Nanobody edits against a PadR family regulator

The target is a PadR family transcriptional regulator from Faecalibacterium prausnitzii.

Target sequence: MGVSENLKRGVTEIVLLALLSQQDMYGYEMAQAMRERSHEKFTLLETSMYPTLYRLQDNGYISAREELVGKRRKRTYYHLEPAGRAYFQKIFAEYMTVQQGVQEILTSCQEEVTDIEP

Starting nanobody, numbered sequentially along its chain: QVKLEESGGGLVQAGGSLRLSCAASGSTSSVLSYGWFRQAPGKEREFVADILAAIDLPYYADSVKGRFTIYRDNYKNTVYLQMNSLKPEDTAVYYCNALDITTLEDYWGQGTQVTVSS

Co-folded model of the target and the binder:
């Protein structure tokens, strides 16, 4: 399983929107891309993505269209909308800020250890 | 404050290529993304491409996807737009853009003219 669900929850939107910024995808494609491109470090079941996809769609950040595959099978493709691109940039900036802040705190703890006197 | 200086514009025949350059200076560590916009006479400024500074992830408008490539030099001081298979519709003033990671405010260059003759 790798990374815990709590850590993944915070960044799932970033990953999905980054993938859609490159091309329209359907659920299976996104799950596969996450697994392959993260080298198995970020995996999410397709069924676990849909609550996030529904929320993004409901907010107008992505759109969905159905395409027929063969005679009776349907495949839902998601598309990044302009509002979704703006939202992606905002949450990616927030992620970068938090990531840097966490790193600075962790580094300060190392400095405290090296400053300890006998 | 980020300062942006474009160069590389000019006149080119349809089907030809140009490479635009944008030299960035000043507070470049605060930049979330660099990009290119363009404005043709009588039209609104439109997005062309951008690249996330932290990870060099490009994003393209549909009208240029596959023909234009955005990238940065090894020192991360210059943003390039390689424009191939140019069409008369690509004629515009091209503006370099930087987006601040904290405020999401835009910084703009002076612009460089690209003219594609038939």
């Amino acid at each position: 399983m790798g990374v815990s669900e709590n850590l993944k929850r915070g960044v799932t939107e970033i990953v999905l929107l980054a993938l859609l910024s490159q091309q329209d995808m359907y659920g299976y494609e996104m799950a596969q891309a996450m697994r392959e491109r993260s080298h198995e470090k970020f995996t999410l079941l397709e069924t676990s993505m849909y609550p996030t996809l529904y929320r993004l769609q409901d907010n107008g950040y992505i759109s969905a269209r159905e395409e027929l595959v063969g005679k009776r099978r349907k495949r839902t493709y998601y598309h990044l909308e302009p509002a979704g691109r703006a939202y992606f940039q905002k949450i990616f900036a927030e992620y970068m800020t938090v990531q840097q802040g966490v790193q600075e705190i962790l580094t300060s703890c190392q400095e405290e250890v090296t400053d300890i006197e006998p | 404050q980020v300062k942006l200086e474009e160069s590389g514009g000019g006149l080119v025949q349809a089907g030809g290529s140009l490479r635009l350059s944008c030299a960035a200076s000043g507070s470049t560590s605060s930049v979330l993304s660099y990009g290119w916009f363009r404005q043709a006479p009588g039209k609104e400024r439109e997005f062309v491409a951008d690249i996330l500074a932290a990870i060099d992830l490009p994003y393209y408008a549909d009208s240029v996807k596959g023909r234009f490539t955005i990238y940065r030099d090894n020192y991360k001081n210059t943003v390039y737009l390689q424009m191939n298979s140019l069409k008369p519709e690509d004629t515009a003033v091209y503006y370099c853009n930087a987006l601040d990671i904290t405020t999401l405010e835009d910084y703009w260059g002076q612009g460089t003219q690209v003219t594609v003759s038939s």

Every structure and binding outcome here is a computed prediction, and none comes from a measurement.

The first mutant, p.Pro58Thr/p.Leu99Lys, is predicted to improve binding and becomes the working design. In the binder's CDR2, Pro58 has a backbone hydrogen bond to target Gln22, which Thr58 gives up. Neighboring Leu57, however, gains packing against target Ala18 and Phe88 and a backbone hydrogen bond to Arg85. Binder position 99, in CDR3, only grazes target Gln89 either way. Removing proline may let CDR2 settle better, but neither edit is tested alone.

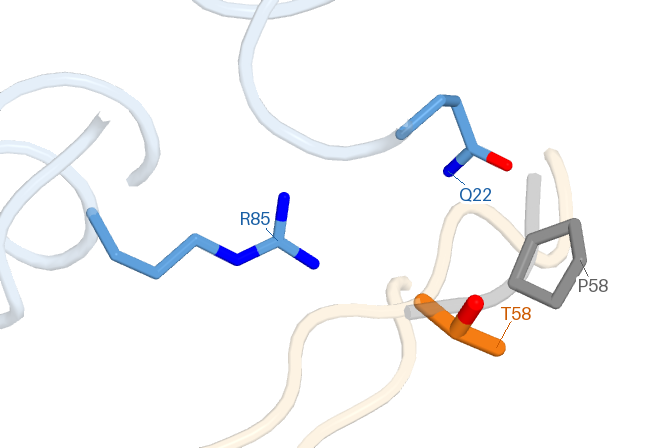
The p.Pro58Thr edit, with the old side chain in gray, the new one in orange, and target Gln22 and Arg85 in blue. In every panel, a dashed line is a polar contact in that particular model; some don't hold up in repeat predictions, and the text doesn't count them.

Mutant p.Tyr59Phe is superior by the score and is carried forward. Without its hydroxyl, this CDR2 ring loses a hydrogen bond to the target's Leu80 backbone. It still lies against target Ser21, Leu80 and Arg85, and trades Pro82 for Phe88. Binder Phe47 gains packing with target Arg85, while binder Leu57 loses its hydrogen bond there. The new nonpolar contacts seem to outweigh the lost bonds.

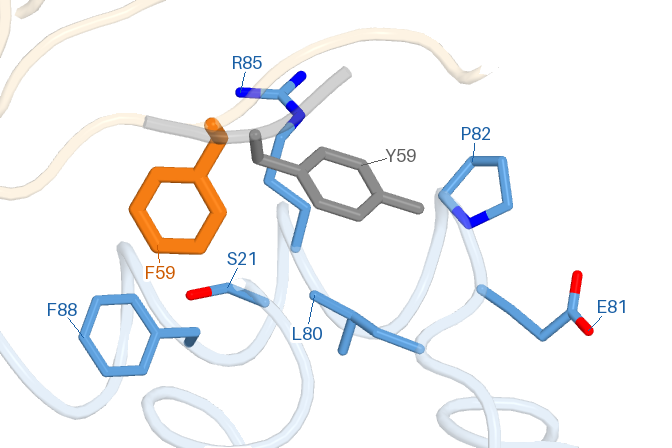
The p.Tyr59Phe edit among target Ser21, Leu80, Pro82, Arg85 and Phe88.

With p.Thr58Asn/p.Leu104Ile, the complex is predicted to be strongly destabilized, and the edits are dropped. Binder Asn58 makes a backbone hydrogen bond to target Gln22, which threonine only brushes. In CDR3, Leu104 rests against target Lys90, whereas Ile104 merely skims Ala93. One contact is gained and another lost, which does little to explain so large a change.

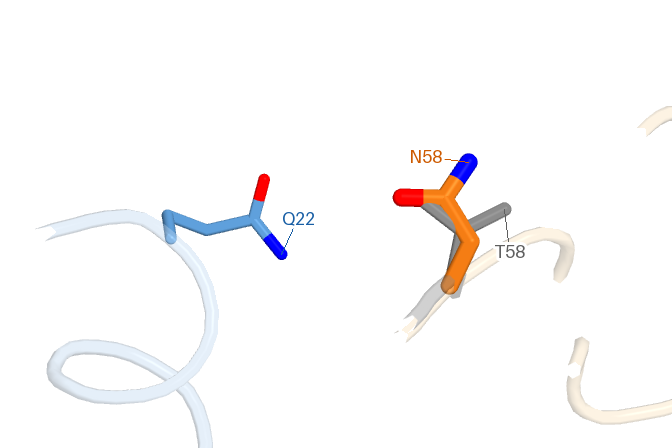
The p.Thr58Asn edit beside target Gln22.

Mutant p.Leu57Val/p.Phe59Tyr is far inferior by the score and is set aside. The shorter valine loses the packing of binder Leu57 against target Ala18 and Phe88. Binder Tyr59 also lacks phenylalanine's contact with target Phe88, and framework Phe47 comes away from target Arg85. Reduced cover of this hydrophobic patch is a plausible cause, and both edits may contribute.

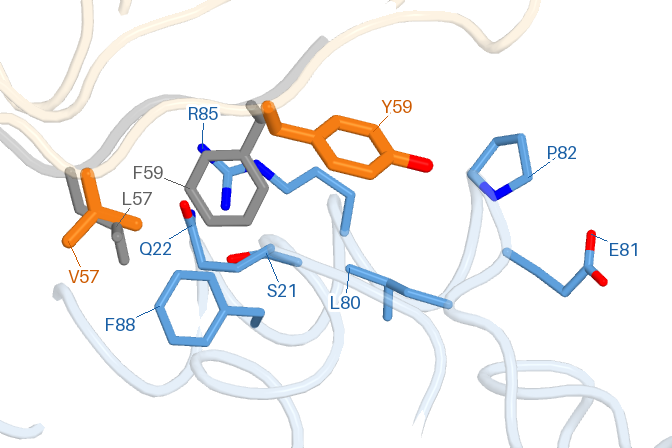
The p.Leu57Val/p.Phe59Tyr edits with target Ser21, Gln22, Leu80, Arg85 and Phe88.

The pair p.Ser33Trp/p.Ile101Val is predicted to impair binding severely and is not kept. In CDR1, Ser33 hydrogen bonds to target Gln89, and tryptophan replaces that bond with packing against Phe88 and Gln89. Binder Leu32, Leu52 and Ile55 lose their contacts with target Gln89, Phe88 and Phe92, respectively, suggesting that the bulky ring displaces its neighbors. In CDR3, Val101 also touches target Ala93 more lightly than isoleucine does.

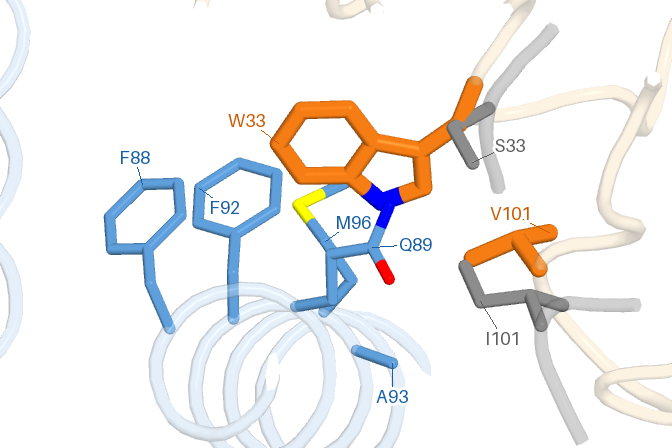
The p.Ser33Trp/p.Ile101Val edits facing target Phe88, Gln89, Phe92, Ala93 and Met96.

Together, p.Leu52Ile/p.Ala53Val/p.Phe59Tyr/p.Ile101Thr are predicted to stabilize the complex, and all enter the working design. In CDR2, Ile52 keeps leucine's contacts with target Phe88 and Phe92 and adds Arg85 and Gln89, spanning successive helical turns. The restored Tyr59 hydrogen bonds to the target backbone at Leu80 and Glu81. Binder Val53 has no lasting contact, and Thr101 loosens the packing against target Ala93.

Elsewhere, binder Asp50 gains packing with target Arg85, while binder Leu57 regains its backbone bond to that arginine and reaches target Ser21. Binder Leu32 and Phe47 lose contact with target Phe92 and Arg85, respectively. A better seated CDR2 may explain the gain, but no single edit can claim it.

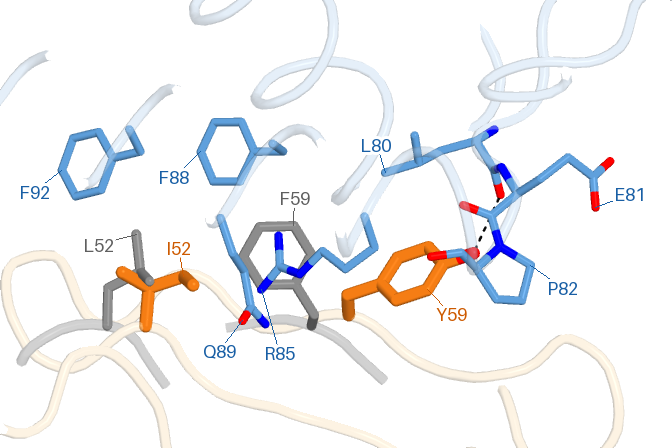
The p.Leu52Ile/p.Phe59Tyr edits with target Leu80, Glu81, Arg85, Phe88, Gln89 and Phe92.

By the score, p.Ser33Pro/p.Asp50His/p.Leu57Phe is far inferior, so the working design stands. The mutant cannot be placed reliably on the target, leaving only the old contacts as a guide. Asp50 in CDR2 forms a salt bridge with target Arg85 and, like binder Ser33, hydrogen bonds to target Gln89. Histidine lacks the negative charge, proline lacks the hydroxyl, and phenylalanine may crowd the space that binder Leu57 fills.

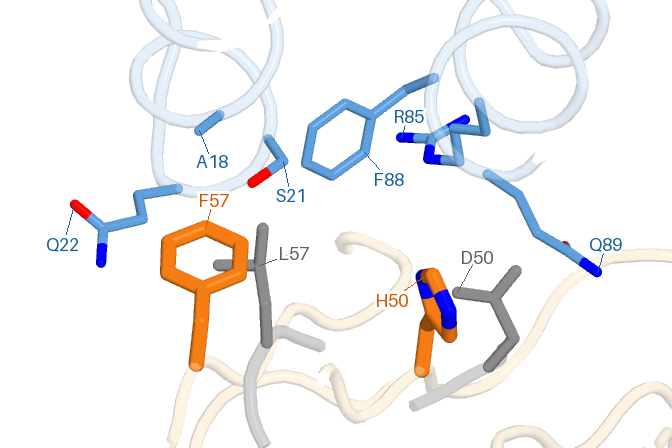
The p.Asp50His/p.Leu57Phe edits near target Ala18, Ser21, Arg85, Phe88 and Gln89.

Mutant p.Ala54Thr/p.Leu57Ala/p.Tyr59His/p.Lys99Ala is predicted to destabilize the complex greatly and is discarded. Its binding geometry is uncertain. Alanine is probably too short to replace binder Leu57 against target Ala18, Ser21 and Phe88, or binder Lys99 against target Gln89. Histidine may not reach the backbone groups that tyrosine bonds to. Binder Ala54 only brushes target Phe92 and Met96, so the effect of threonine is harder to judge.

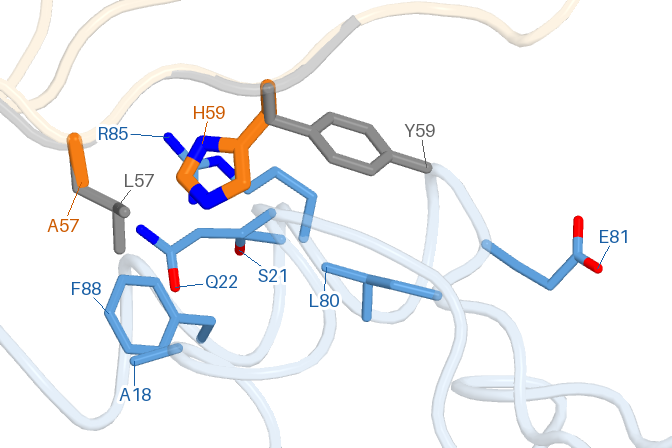
The p.Leu57Ala/p.Tyr59His edits laid onto the earlier design's pose, with target Ala18, Ser21, Leu80, Glu81 and Phe88.

For p.Ser33Arg/p.Ile52Pro/p.Thr58Val, the prediction is sharply impaired binding, and nothing is retained. No dependable model of the complex emerges. Arginine puts a long, charged chain where the small binder Ser33 bonds to target Gln89. Proline may distort CDR2 while removing the broad contact of Ile52 with the target helix. Binder Thr58 has little direct contact to lose.

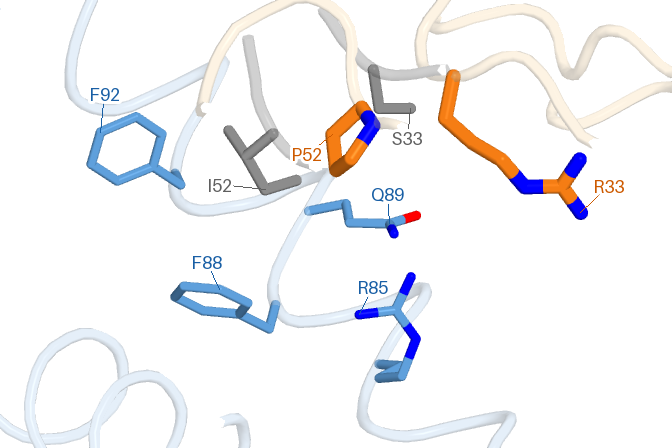
The p.Ser33Arg/p.Ile52Pro edits with target Arg85, Phe88, Gln89 and Phe92.

The combination p.Tyr59Glu/p.Leu104Arg is much inferior by the score and is rejected. Again, its placement is unresolved. Glutamate removes the binder ring that covers target Ser21, Leu80, Pro82 and Arg85, and arginine brings a positive charge to the spot beside target Lys90. Lost packing and charge repulsion are both reasonable inferences.

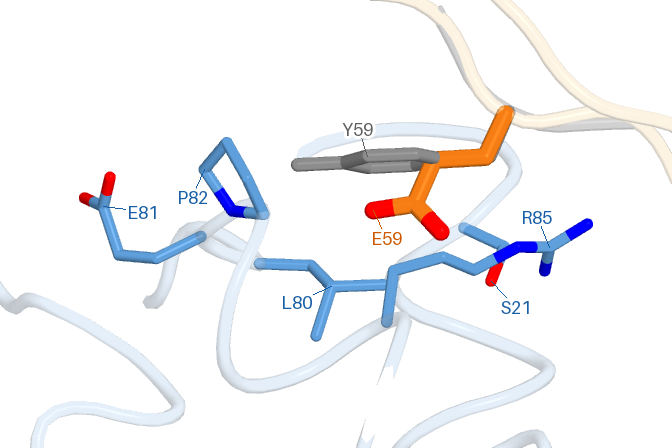
The p.Tyr59Glu edit laid onto the earlier design's pose, with target Ser21, Leu80, Glu81, Pro82 and Arg85.

Mutant p.Ile51Val/p.Ile55Leu/p.Asp106Asn is predicted to improve binding and becomes the working design. In CDR2, Leu55 reaches both target Phe88 and Phe92, where isoleucine meets only Phe92. Binder Leu32 and Ala54 also close onto target Phe92, and binder Leu57 onto target Gln22, although binder Lys99 loosens from target Gln89. Before and after, binder position 51 hardly meets target Arg85, and position 106 in CDR3 has no persistent contact. Fuller cover of the aromatic pair is a likely explanation, though the edits are not separated.

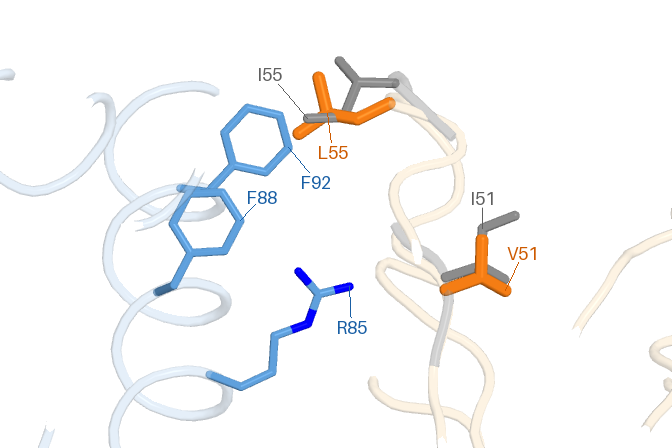
The p.Ile51Val/p.Ile55Leu edits beside target Arg85, Phe88 and Phe92.

The single edit p.Leu32Phe is predicted to destabilize the complex markedly, so leucine stays. This CDR1 position keeps its contacts with target Gln89, Phe92 and Ala93 and even adds Met96. Yet binder Ala54 loses its packing against target Phe92, and binder Leu55 against target Phe88. The larger ring appears to gain its own contact at the expense of CDR2, which shows why an edit must be judged along with its neighbors.

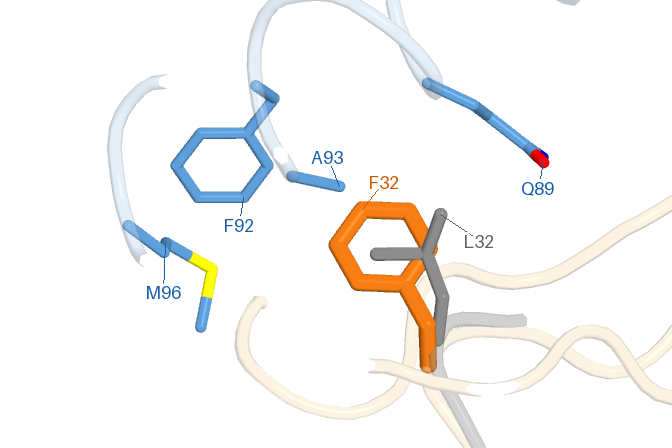
The p.Leu32Phe edit against target Gln89, Phe92, Ala93 and Met96.

Mutant p.Leu32Ile/p.Asp50Gly/p.Tyr59Phe is far inferior by the score and is not adopted. Its arrangement on the target is unreliable. Glycine cannot make the salt bridge to target Arg85 or the side-chain hydrogen bond to Gln89, and isoleucine changes the shape presented to target Phe92. Phenylalanine at binder position 59 was favorable in an earlier background, so suspicion falls on the other edits, especially the lost aspartate.

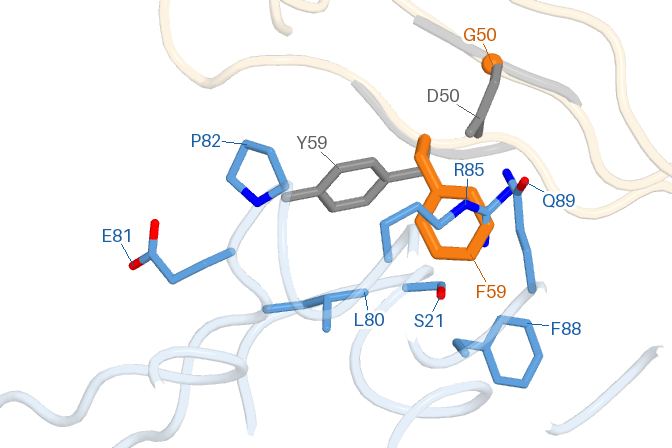
The p.Asp50Gly/p.Tyr59Phe edits laid onto the earlier design's pose, with target Leu80, Pro82, Arg85 and Gln89.

The edits p.Ile52Leu/p.Leu55Ile/p.Thr58Pro are predicted to impair binding and are left behind. Binder positions 52 and 58 keep the same partners. Binder Ile55, however, does not reach target Phe88, and binder Leu32 slips off target Phe92. A new hydrogen bond from binder Lys99 to target Gln89 apparently fails to make up for the thinner hydrophobic packing.

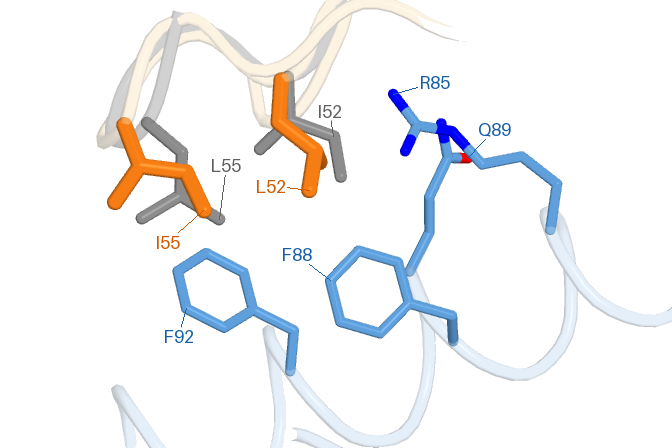
The p.Ile52Leu/p.Leu55Ile edits along target Arg85, Phe88, Gln89 and Phe92.

With p.Ala54Phe/p.Lys99Gln, a large destabilization of the complex is predicted, and the working design is unchanged. Binder Ala54 sits against target Phe92, but the much larger phenylalanine only grazes it, and binder Leu55 loses target Phe88. Binder position 99 remains marginal at target Gln89. The ring may be too big to fit without shifting the loop.

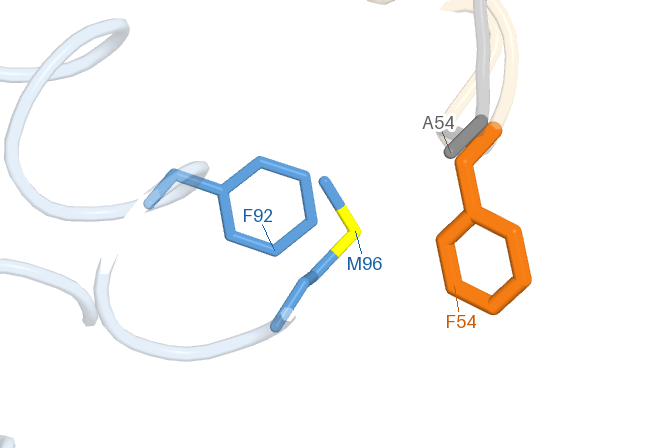
The p.Ala54Phe edit near target Phe92 and Met96.

Mutant p.Ile52Val/p.Thr58Glu/p.Tyr59Ile is inferior by the score and is dropped. Binder Val52 retains only target Phe92. Binder Ile59 lies against target Ser21, Arg85 and Phe88 but has no bond to the Leu80 backbone. Binder Ser33 loses its hydrogen bond, and Asp50 and Leu55 lose some packing.

There are gains too: binder Glu58 makes a backbone hydrogen bond to target Gln22, binder Phe47 meets target Arg85, and binder Lys99 bonds to target Gln89. That lysine also approaches the positive charge of target Arg85. Repulsion and lost packing may together outweigh the additions.

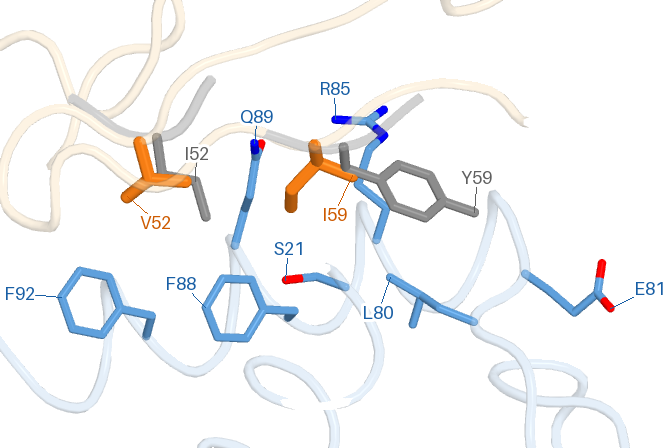
The p.Ile52Val/p.Tyr59Ile edits with target Ser21, Leu80, Arg85, Phe88, Gln89 and Phe92.

On its own, p.Leu104Ile leaves predicted binding essentially unchanged, and the working design keeps leucine. Packing against target Lys90 gives way to light touches on Lys90 and Ala93, so that contact seems dispensable here. This hints that asparagine was the greater problem in p.Thr58Asn/p.Leu104Ile, although the background has since changed.

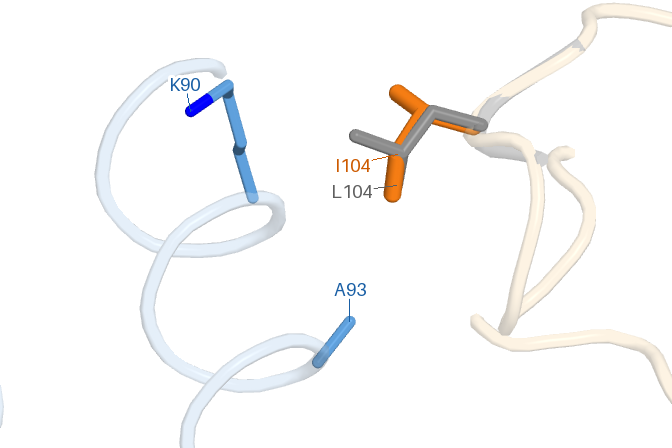
The p.Leu104Ile edit beside target Lys90 and Ala93.

Mutant p.Val51Ile/p.Leu55Ile/p.Thr58Pro/p.Lys99Leu is predicted to destabilize the complex and is not kept. Each edit restores a starting residue. Binder Leu99 gains packing against target Gln89, while binder positions 51 and 58 stay peripheral. Binder Ile55 again misses target Phe88, binder Leu32 and Ala54 leave target Phe92, and binder Leu57 leaves target Gln22. Poorer cover of the aromatic pair may once more be the cause.

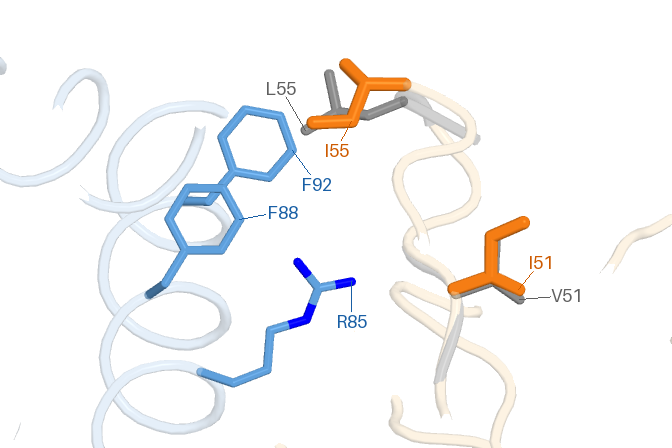
The p.Val51Ile/p.Leu55Ile edits with target Arg85, Phe88 and Phe92.

The best design overall is the one produced by p.Ile51Val/p.Ile55Leu/p.Asp106Asn. It is far superior to the start by the score, and its interface is predicted with confidence. In all, it carries p.Ile51Val/p.Leu52Ile/p.Ala53Val/p.Ile55Leu/p.Pro58Thr/p.Leu99Lys/p.Ile101Thr/p.Asp106Asn.

Final sequence: QVKLEESGGGLVQAGGSLRLSCAASGSTSSVLSYGWFRQAPGKEREFVADVIVALDLTYYADSVKGRFTIYRDNYKNTVYLQMNSLKPEDTAVYYCNAKDTTTLENYWGQGTQVTVSS

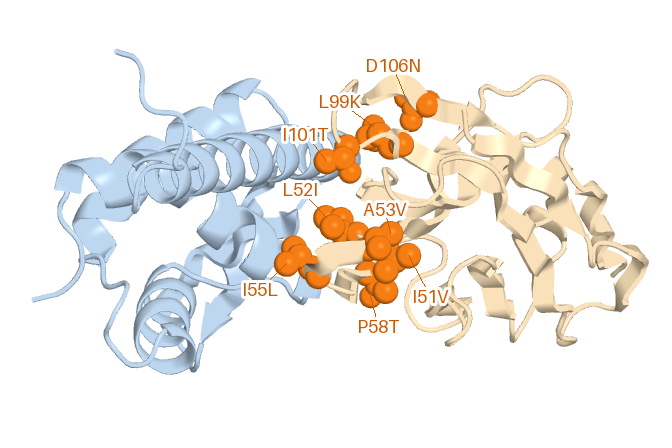
The whole final complex, with the target in pale blue, the binder in pale orange, and side chains that differ from the start as orange spheres.

The predictions favor a binder that covers target Phe88 and Phe92 with closely fitted aliphatic side chains, mostly from CDR2. On the binder, these are Ile52, a small Ala54, Leu55 and Leu57, joined by Leu32 from CDR1. They also favor polar partners for the same helix: an acidic binder Asp50 for target Arg85 and Gln89, and a small hydrogen-bonding binder Ser33 for target Gln89. Binder position 59 does best with an aromatic ring against target Leu80 and Arg85. Tyrosine adds a bond to the target backbone, although phenylalanine is superior in the only isolated comparison. At the edges, framework Phe47 and Asp62 meet target Pro82 and His79, respectively, and binder position 104 accepts leucine or isoleucine.

The predictions disfavor phenylalanine at binder position 32. On the less direct evidence of combined edits, they also disfavor bulk at binder positions 33 and 54, shorter side chains at 52 and 57, proline at 33, 52 or 58, loss of the acid at 50, and new charges at 59 and 104. An extra contact tends not to help predicted binding when it costs the packing around the target's Phe88 and Phe92.